# Nanobody variants against a bacterial carrier domain-containing protein

The starting design was a nanobody (VHH) modelled against a bacterial carrier domain-containing protein, with its loops lying across the target's C-terminal helix and N-terminus.

Target sequence: MDEFLTEMSEILEEDVTMSDELGRFESWDSLASLSVMAMADSKFGVRIGPQELNPAMTLDQLYTLIRSKKAS

Starting nanobody: EVQLVESGGGLVQAGGSLRLSCAASGFTSSIEIMDWYRQAPGKQRVVVASISRLGSAVYSNSVKGRFTISRDNAKNTVYLQMNSLKPEDTAVYYCAADLDTDSLADEVAYWGQGTQVTVSS

Folding the sequences together gives this model.
């Protein structure tokens, strides 16, 4: 979890919490979403499609999705 | 001694409902993510639903809108409410626990023994 938050803070360029929605960040755009998908692949070995990301997701929901795919 | 114990499985007619429970014991740290998996005869075990300690839930497309995962952190228990059951939901359902180590290379998953769910047409 801590590494995930560190990676997300780097992508979003500010401090983040698990309760934050992606759409709250001014830095959230198509480039940031690509960076999230690249981070999921490189750091967790998980494939996230663009249809699985949306601005209403919290970081907790995103992390849960990533961990659920890693376990399967 | 770490244990995950599933209960609530059984035989039910299509369109019916079941509620599965999984009680976790023996863990010395909080369980970050709890999951339900299922394994149909002759098929791979696949994730059905996952829920975080904060209550965020993720579902497979095959069960969205019909199944609801929930958890009681005080009891270290995860539930799966299964509504509108179909014969293709027939499987052994397994509970799993993810303790969320900081190592990204490590997966920590503890598994229950499974509970059989059979949906007759």

Numbering runs sequentially along each chain and follows no antibody scheme. In CDR2, S52 and S56 hydrogen-bonded to target D60. Target R67 lay against I33 of CDR1 and formed salt bridges with D98 and D100 of CDR3, while binder L104 reached target F44. All structures and binding outcomes described here were computed by a predictive model, and none was measured. Every mutation was made in the nanobody, on the best design so far.

## Round 1: D98Y

Tyrosine replaced D98, a salt-bridge partner of target R67. The mutation was predicted to be damaging, and no reliable pose emerged. The ring may have been too bulky for the space beside the arginine.

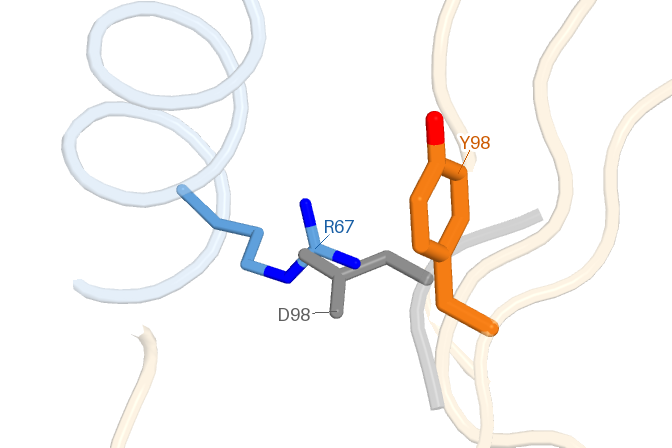
D98Y beside target R67, with the old side chain gray, the new one orange and target residues blue. In every panel, a dashed line is a polar contact in that particular model; the text goes by what most predictions agree on, which may be fewer bonds.

## Round 2: L54I and E107L

L54 in CDR2 had rested on target D60, and E107 in CDR3 had grazed target K70 and A71. With isoleucine and leucine in their places, the design scored below the start. Its placement was uncertain, and either the altered branching or the lost charge could have been responsible.

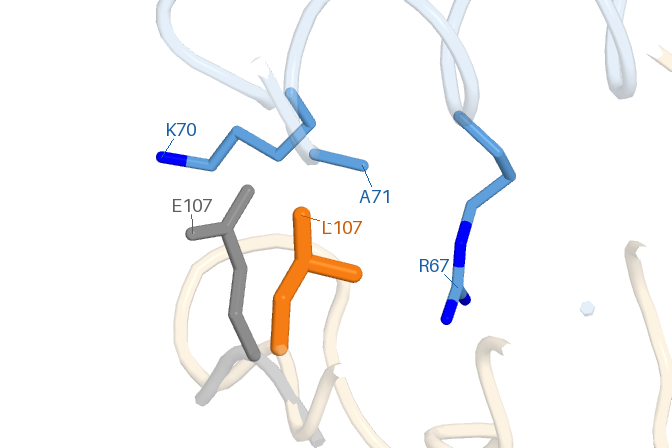
E107L with target R67, K70 and A71.

## Round 3: S56N and D100Q

Amides replaced S56, hydrogen-bonded to target D60, and D100, which engaged target M1, Y63 and R67. The variant was predicted to bind more weakly than the start and could not be placed with confidence. Longer side chains may have misaligned the polar contacts at either site.

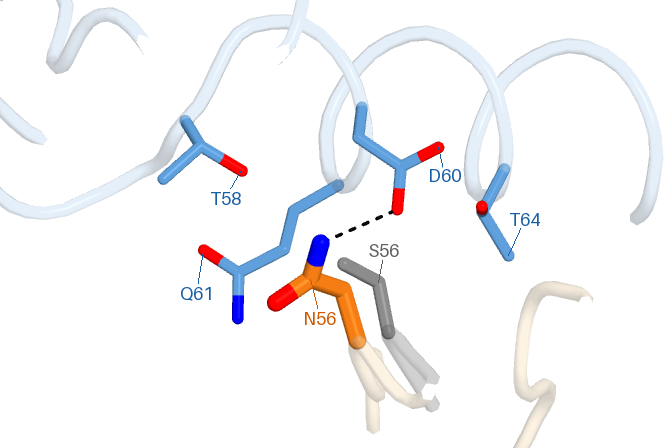
S56N with target T58, D60, Q61 and T64.

## Round 4: I33T

I33, which lay against target R67, became the smaller, more polar threonine. This design scored below the start, with no dependable pose. Threonine probably offered the helix too little nonpolar surface.

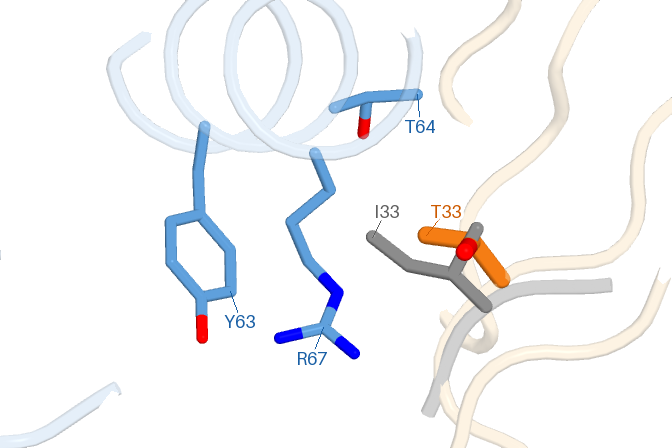
I33T with target Y63, T64 and R67.

## Round 5: I33F

The same isoleucine beside target R67 became phenylalanine. The mutation was predicted to be highly advantageous and was carried forward. The ring spread across target Y63, T64 and R67, suggesting that a broad nonpolar face suited this stretch of helix. Binder D35 also gained a salt bridge to target R67, and binder V58 exchanged contact with target L65 for S68.

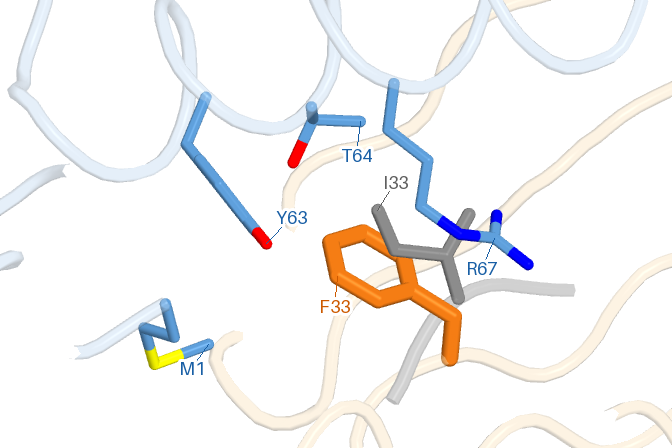
I33F with target M1, Y63, T64 and R67.

## Round 6: F33T and S56V

Threonine replaced the ring covering target Y63, T64 and R67, and valine replaced the serine bonded to target D60. Predicted binding was much weaker than for the I33F design, and the pose was unresolved. Loss of the aromatic surface and of the serine hydroxyl could both have contributed.

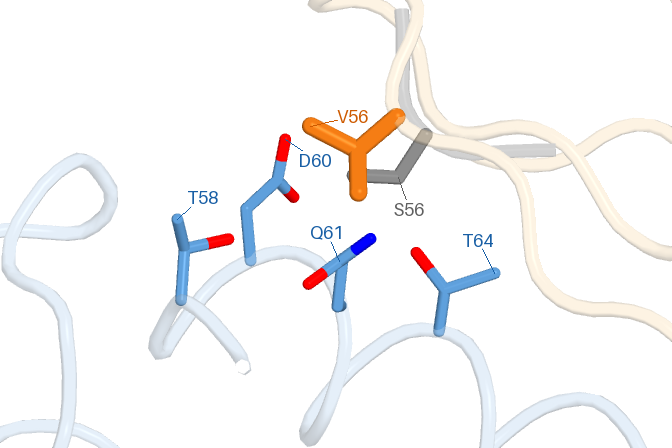
S56V with target T58, D60, Q61 and T64.

## Round 7: S56R and A105Y

S56, nestled against target D60, Q61 and T64, became arginine, while A105 in CDR3, which brushed target K70, became tyrosine. The pair scored far below the I33F design and gave no trustworthy pose. Arginine may have been too large for the serine's site despite its complementary charge, although the tyrosine could also have interfered.

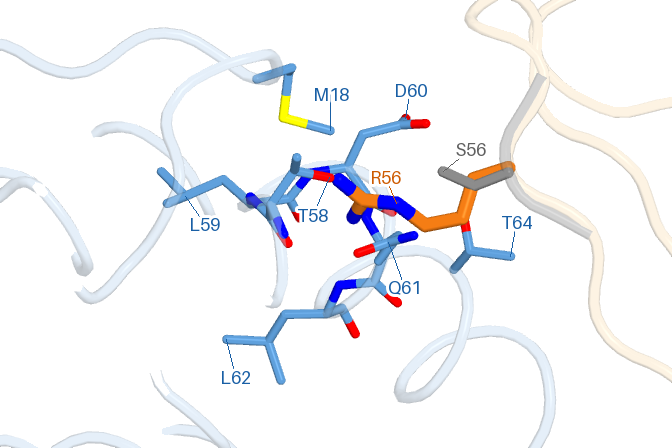
S56R laid onto the earlier design's pose, with nearby target residues including D60, Q61 and T64.

## Round 8: L104F

L104, by now only lightly touching target F44 and K70, became phenylalanine. The mutation was predicted to be tolerated, scoring about level with the I33F design, and was not kept. The ring met target F44, Y63, I66 and K70, but these extra contacts brought no evident benefit.

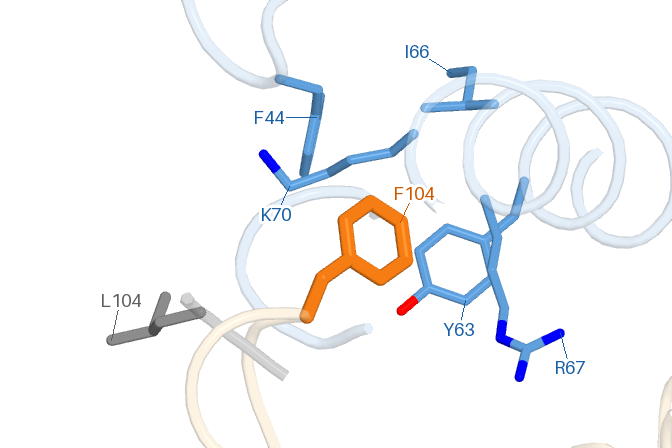
L104F with target F44, Y63, I66, R67 and K70, the old binder laid onto the new pose.

## Round 9: G55L and D98S

Leucine replaced G55 of CDR2, which skimmed target D60, and serine replaced D98, salt-bridged to target R67. The variant was predicted to bind more tightly than the I33F design, and both mutations were retained. Each new residue made only marginal contact, but binder T101 gained a backbone hydrogen bond to target M1. A smaller residue 98 may have let CDR3 resettle, though neither mutation was tested alone.

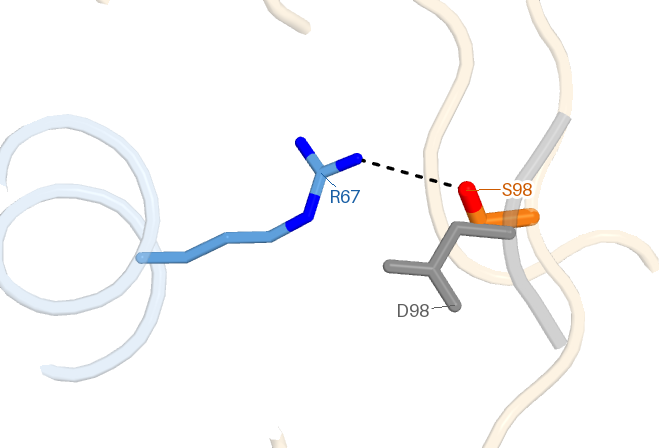
D98S beside target R67.

## Round 10: D35E

D35 in CDR1, paired with target R67, was lengthened to glutamate. The result scored far below the best design so far. The salt bridge persisted, so the contacts did not explain the loss; the extra methylene may have fitted poorly.

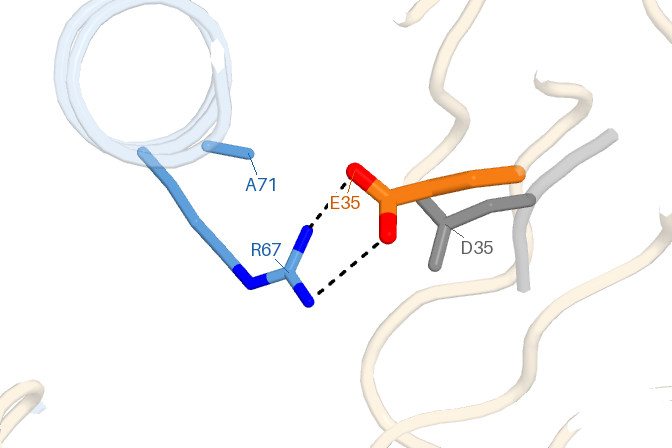
D35E with target R67 and A71.

## Round 11: E107Q

E107, which now lay along target R67 and formed a salt bridge with it, became glutamine. This was predicted to be severely damaging. Glutamine kept no consistent contact with the target, and since the two residues are similar in size, the charge probably mattered.

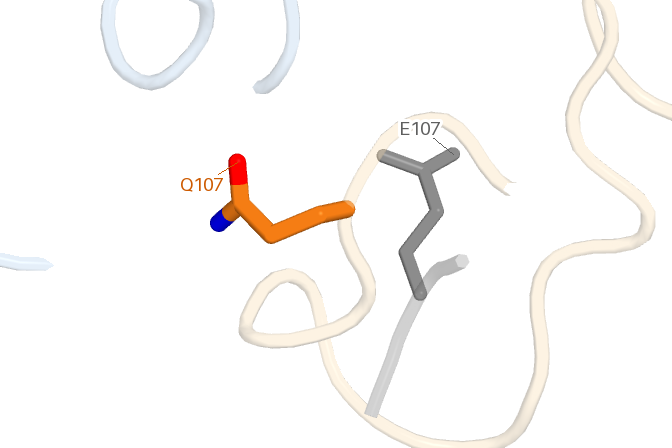
E107Q, the old binder laid onto the new pose, with no target residue near enough to draw.

## Round 12: F33L and S52R

Leucine replaced F33 over target Y63, T64 and R67, and arginine replaced S52, a hydrogen-bond partner of target D60. The variant fell far below the best design so far, with no convincing pose. Reduced helix coverage, crowding in CDR2 or both were plausible causes.

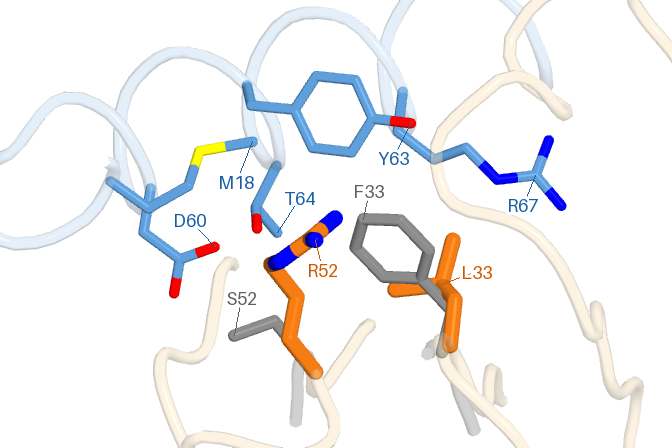
F33L and S52R with target M18, D60, Y63, T64 and R67.

## Round 13: D102E

D102 in CDR3 made backbone hydrogen bonds with target M1 and E3, but its carboxylate sat near that of target D2. Glutamate was predicted to be advantageous and was carried forward. The backbone bonds remained, the like charges were no longer close, and binder D100 regained a hydrogen bond to the backbone of target M1. The longer side chain likely eased repulsion.

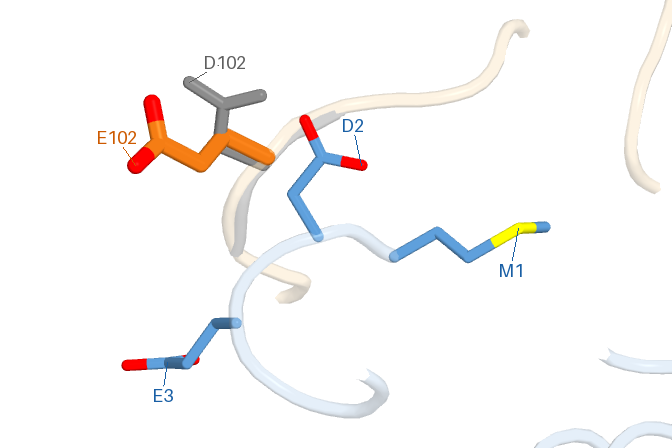
D102E with target M1, D2 and E3.

## Round 14: F33Y and L104F

F33, on target Y63, T64 and R67, gained a hydroxyl, while L104, now seated against target F44, Y63, R67 and K70, became phenylalanine. Together they scored far below the D102E design. Tyrosine kept the same partners, whereas F104 had no stable contact. This pointed toward position 104 without isolating it.

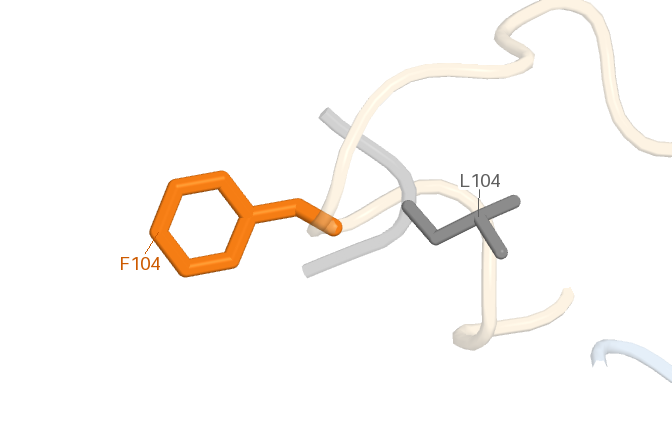
L104F, the old binder laid onto the new pose, with no target residue within drawing range.

## Round 15: V58N and D100L

Asparagine replaced V58 of CDR2, which rested on target T64 and S68, and leucine replaced D100, hydrogen-bonded to target M1. Binding was predicted to be much weaker. N58 hydrogen-bonded to target S68, but L100 scarcely reached the target, and binder T101 and S103 lost their bonds to target M1 and E3. A loosened hold on the N-terminus may have contributed.

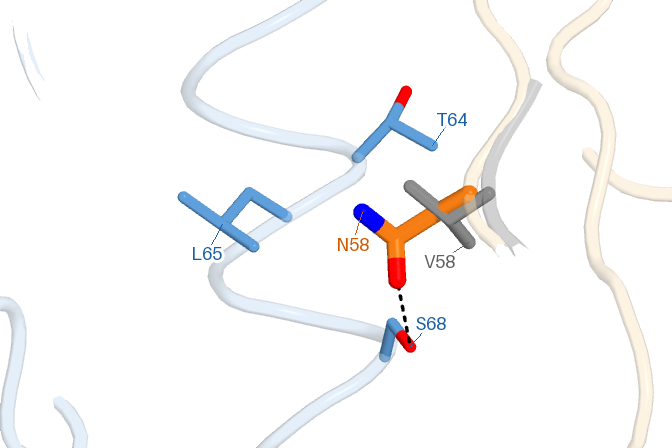
V58N with target T64, L65 and S68.

## Round 16: S98A

S98, in glancing contact with target R67, became alanine. Predicted binding was essentially unchanged, and serine stayed. Alanine made the same faint contact, suggesting that the hydroxyl was dispensable.

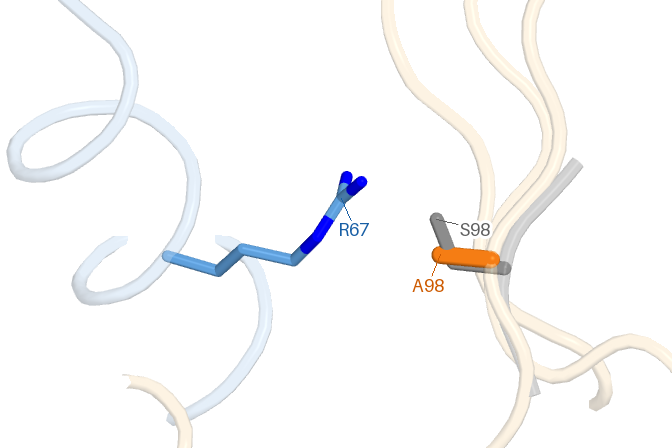
S98A beside target R67.

## Round 17: L104F

L104, against target F44, Y63, R67 and K70, was mutated alone in the D102E design. This time phenylalanine was predicted to be strongly damaging. It only grazed target E3, K43 and K70, and binder E102 and S103 lost their hydrogen bonds to the target's N-terminus. The loop, having apparently resettled since round 8, may no longer have had room for the ring.

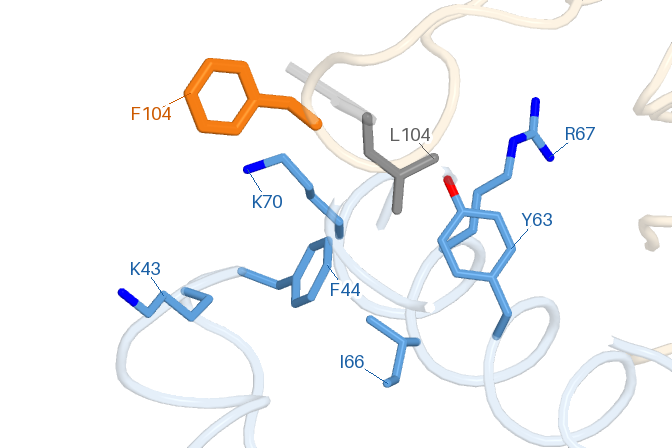
L104F with target K43, F44, Y63, I66, R67 and K70.

## Round 18: E32D and L104F

The same leucine mutation was combined with shortening E32 of CDR1, which touched target M1 and lay near the like-charged target D60. The pair scored far below the D102E design. D32 avoided that charge and F104 met target E3, K43 and F44, but CDR3 traded several hydrogen bonds for others. Given round 17, L104F was probably sufficient to explain the loss.

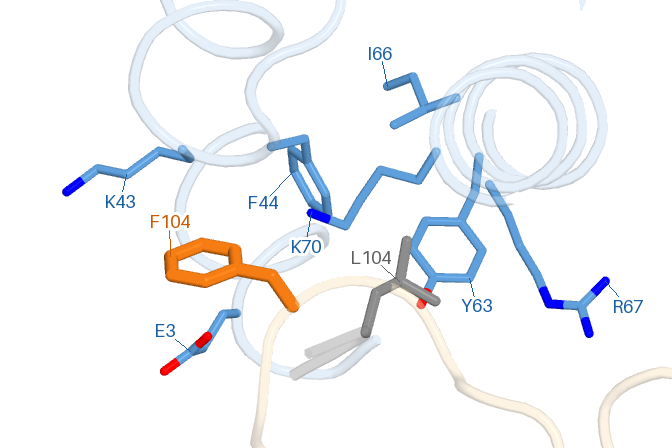
L104F with target residues including E3, K43, F44 and K70.

## I33F, G55L, D98S and D102E together

The best design overall came from round 13. It carried these four mutations, had a confidently modelled interface and was predicted to bind far more tightly than the start.

Final nanobody: EVQLVESGGGLVQAGGSLRLSCAASGFTSSIEFMDWYRQAPGKQRVVVASISRLLSAVYSNSVKGRFTISRDNAKNTVYLQMNSLKPEDTAVYYCAASLDTESLADEVAYWGQGTQVTVSS

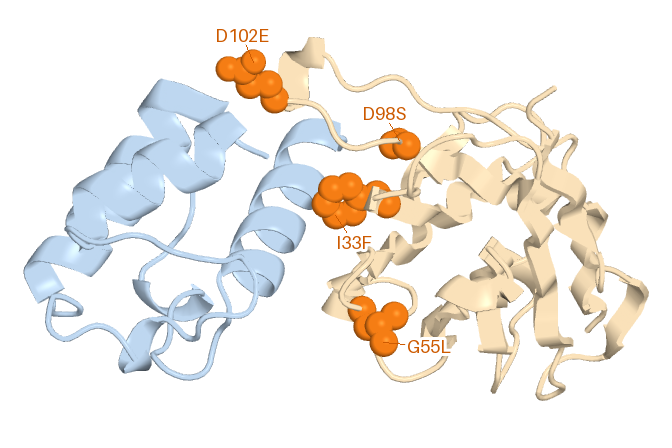
The final complex, with the target pale blue, the binder pale orange and side chains differing from the start as orange spheres.

Along the target helix, the predictions favor phenylalanine at binder position 33, covering target Y63, T64 and R67, with binder D35 and E107 pairing with the arginine and a small residue at 98. Target D60 takes hydrogen bonds from binder serines 52 and 56, flanked by nonpolar L54 and V58. At the target's N-terminus, the favored arrangement is a run of hydrogen bonds from binder residues 100 to 103, with glutamate at 102, followed by leucine at 104 against target F44 and Y63.

In the binder, the predictions disfavor threonine at 33, a longer acid at 35, tyrosine at 98, loss of charge at 107 and, in the final loop arrangement, phenylalanine at 104. Replacing S52, S56, V58 or D100 also appears risky, although that evidence comes only from paired mutations.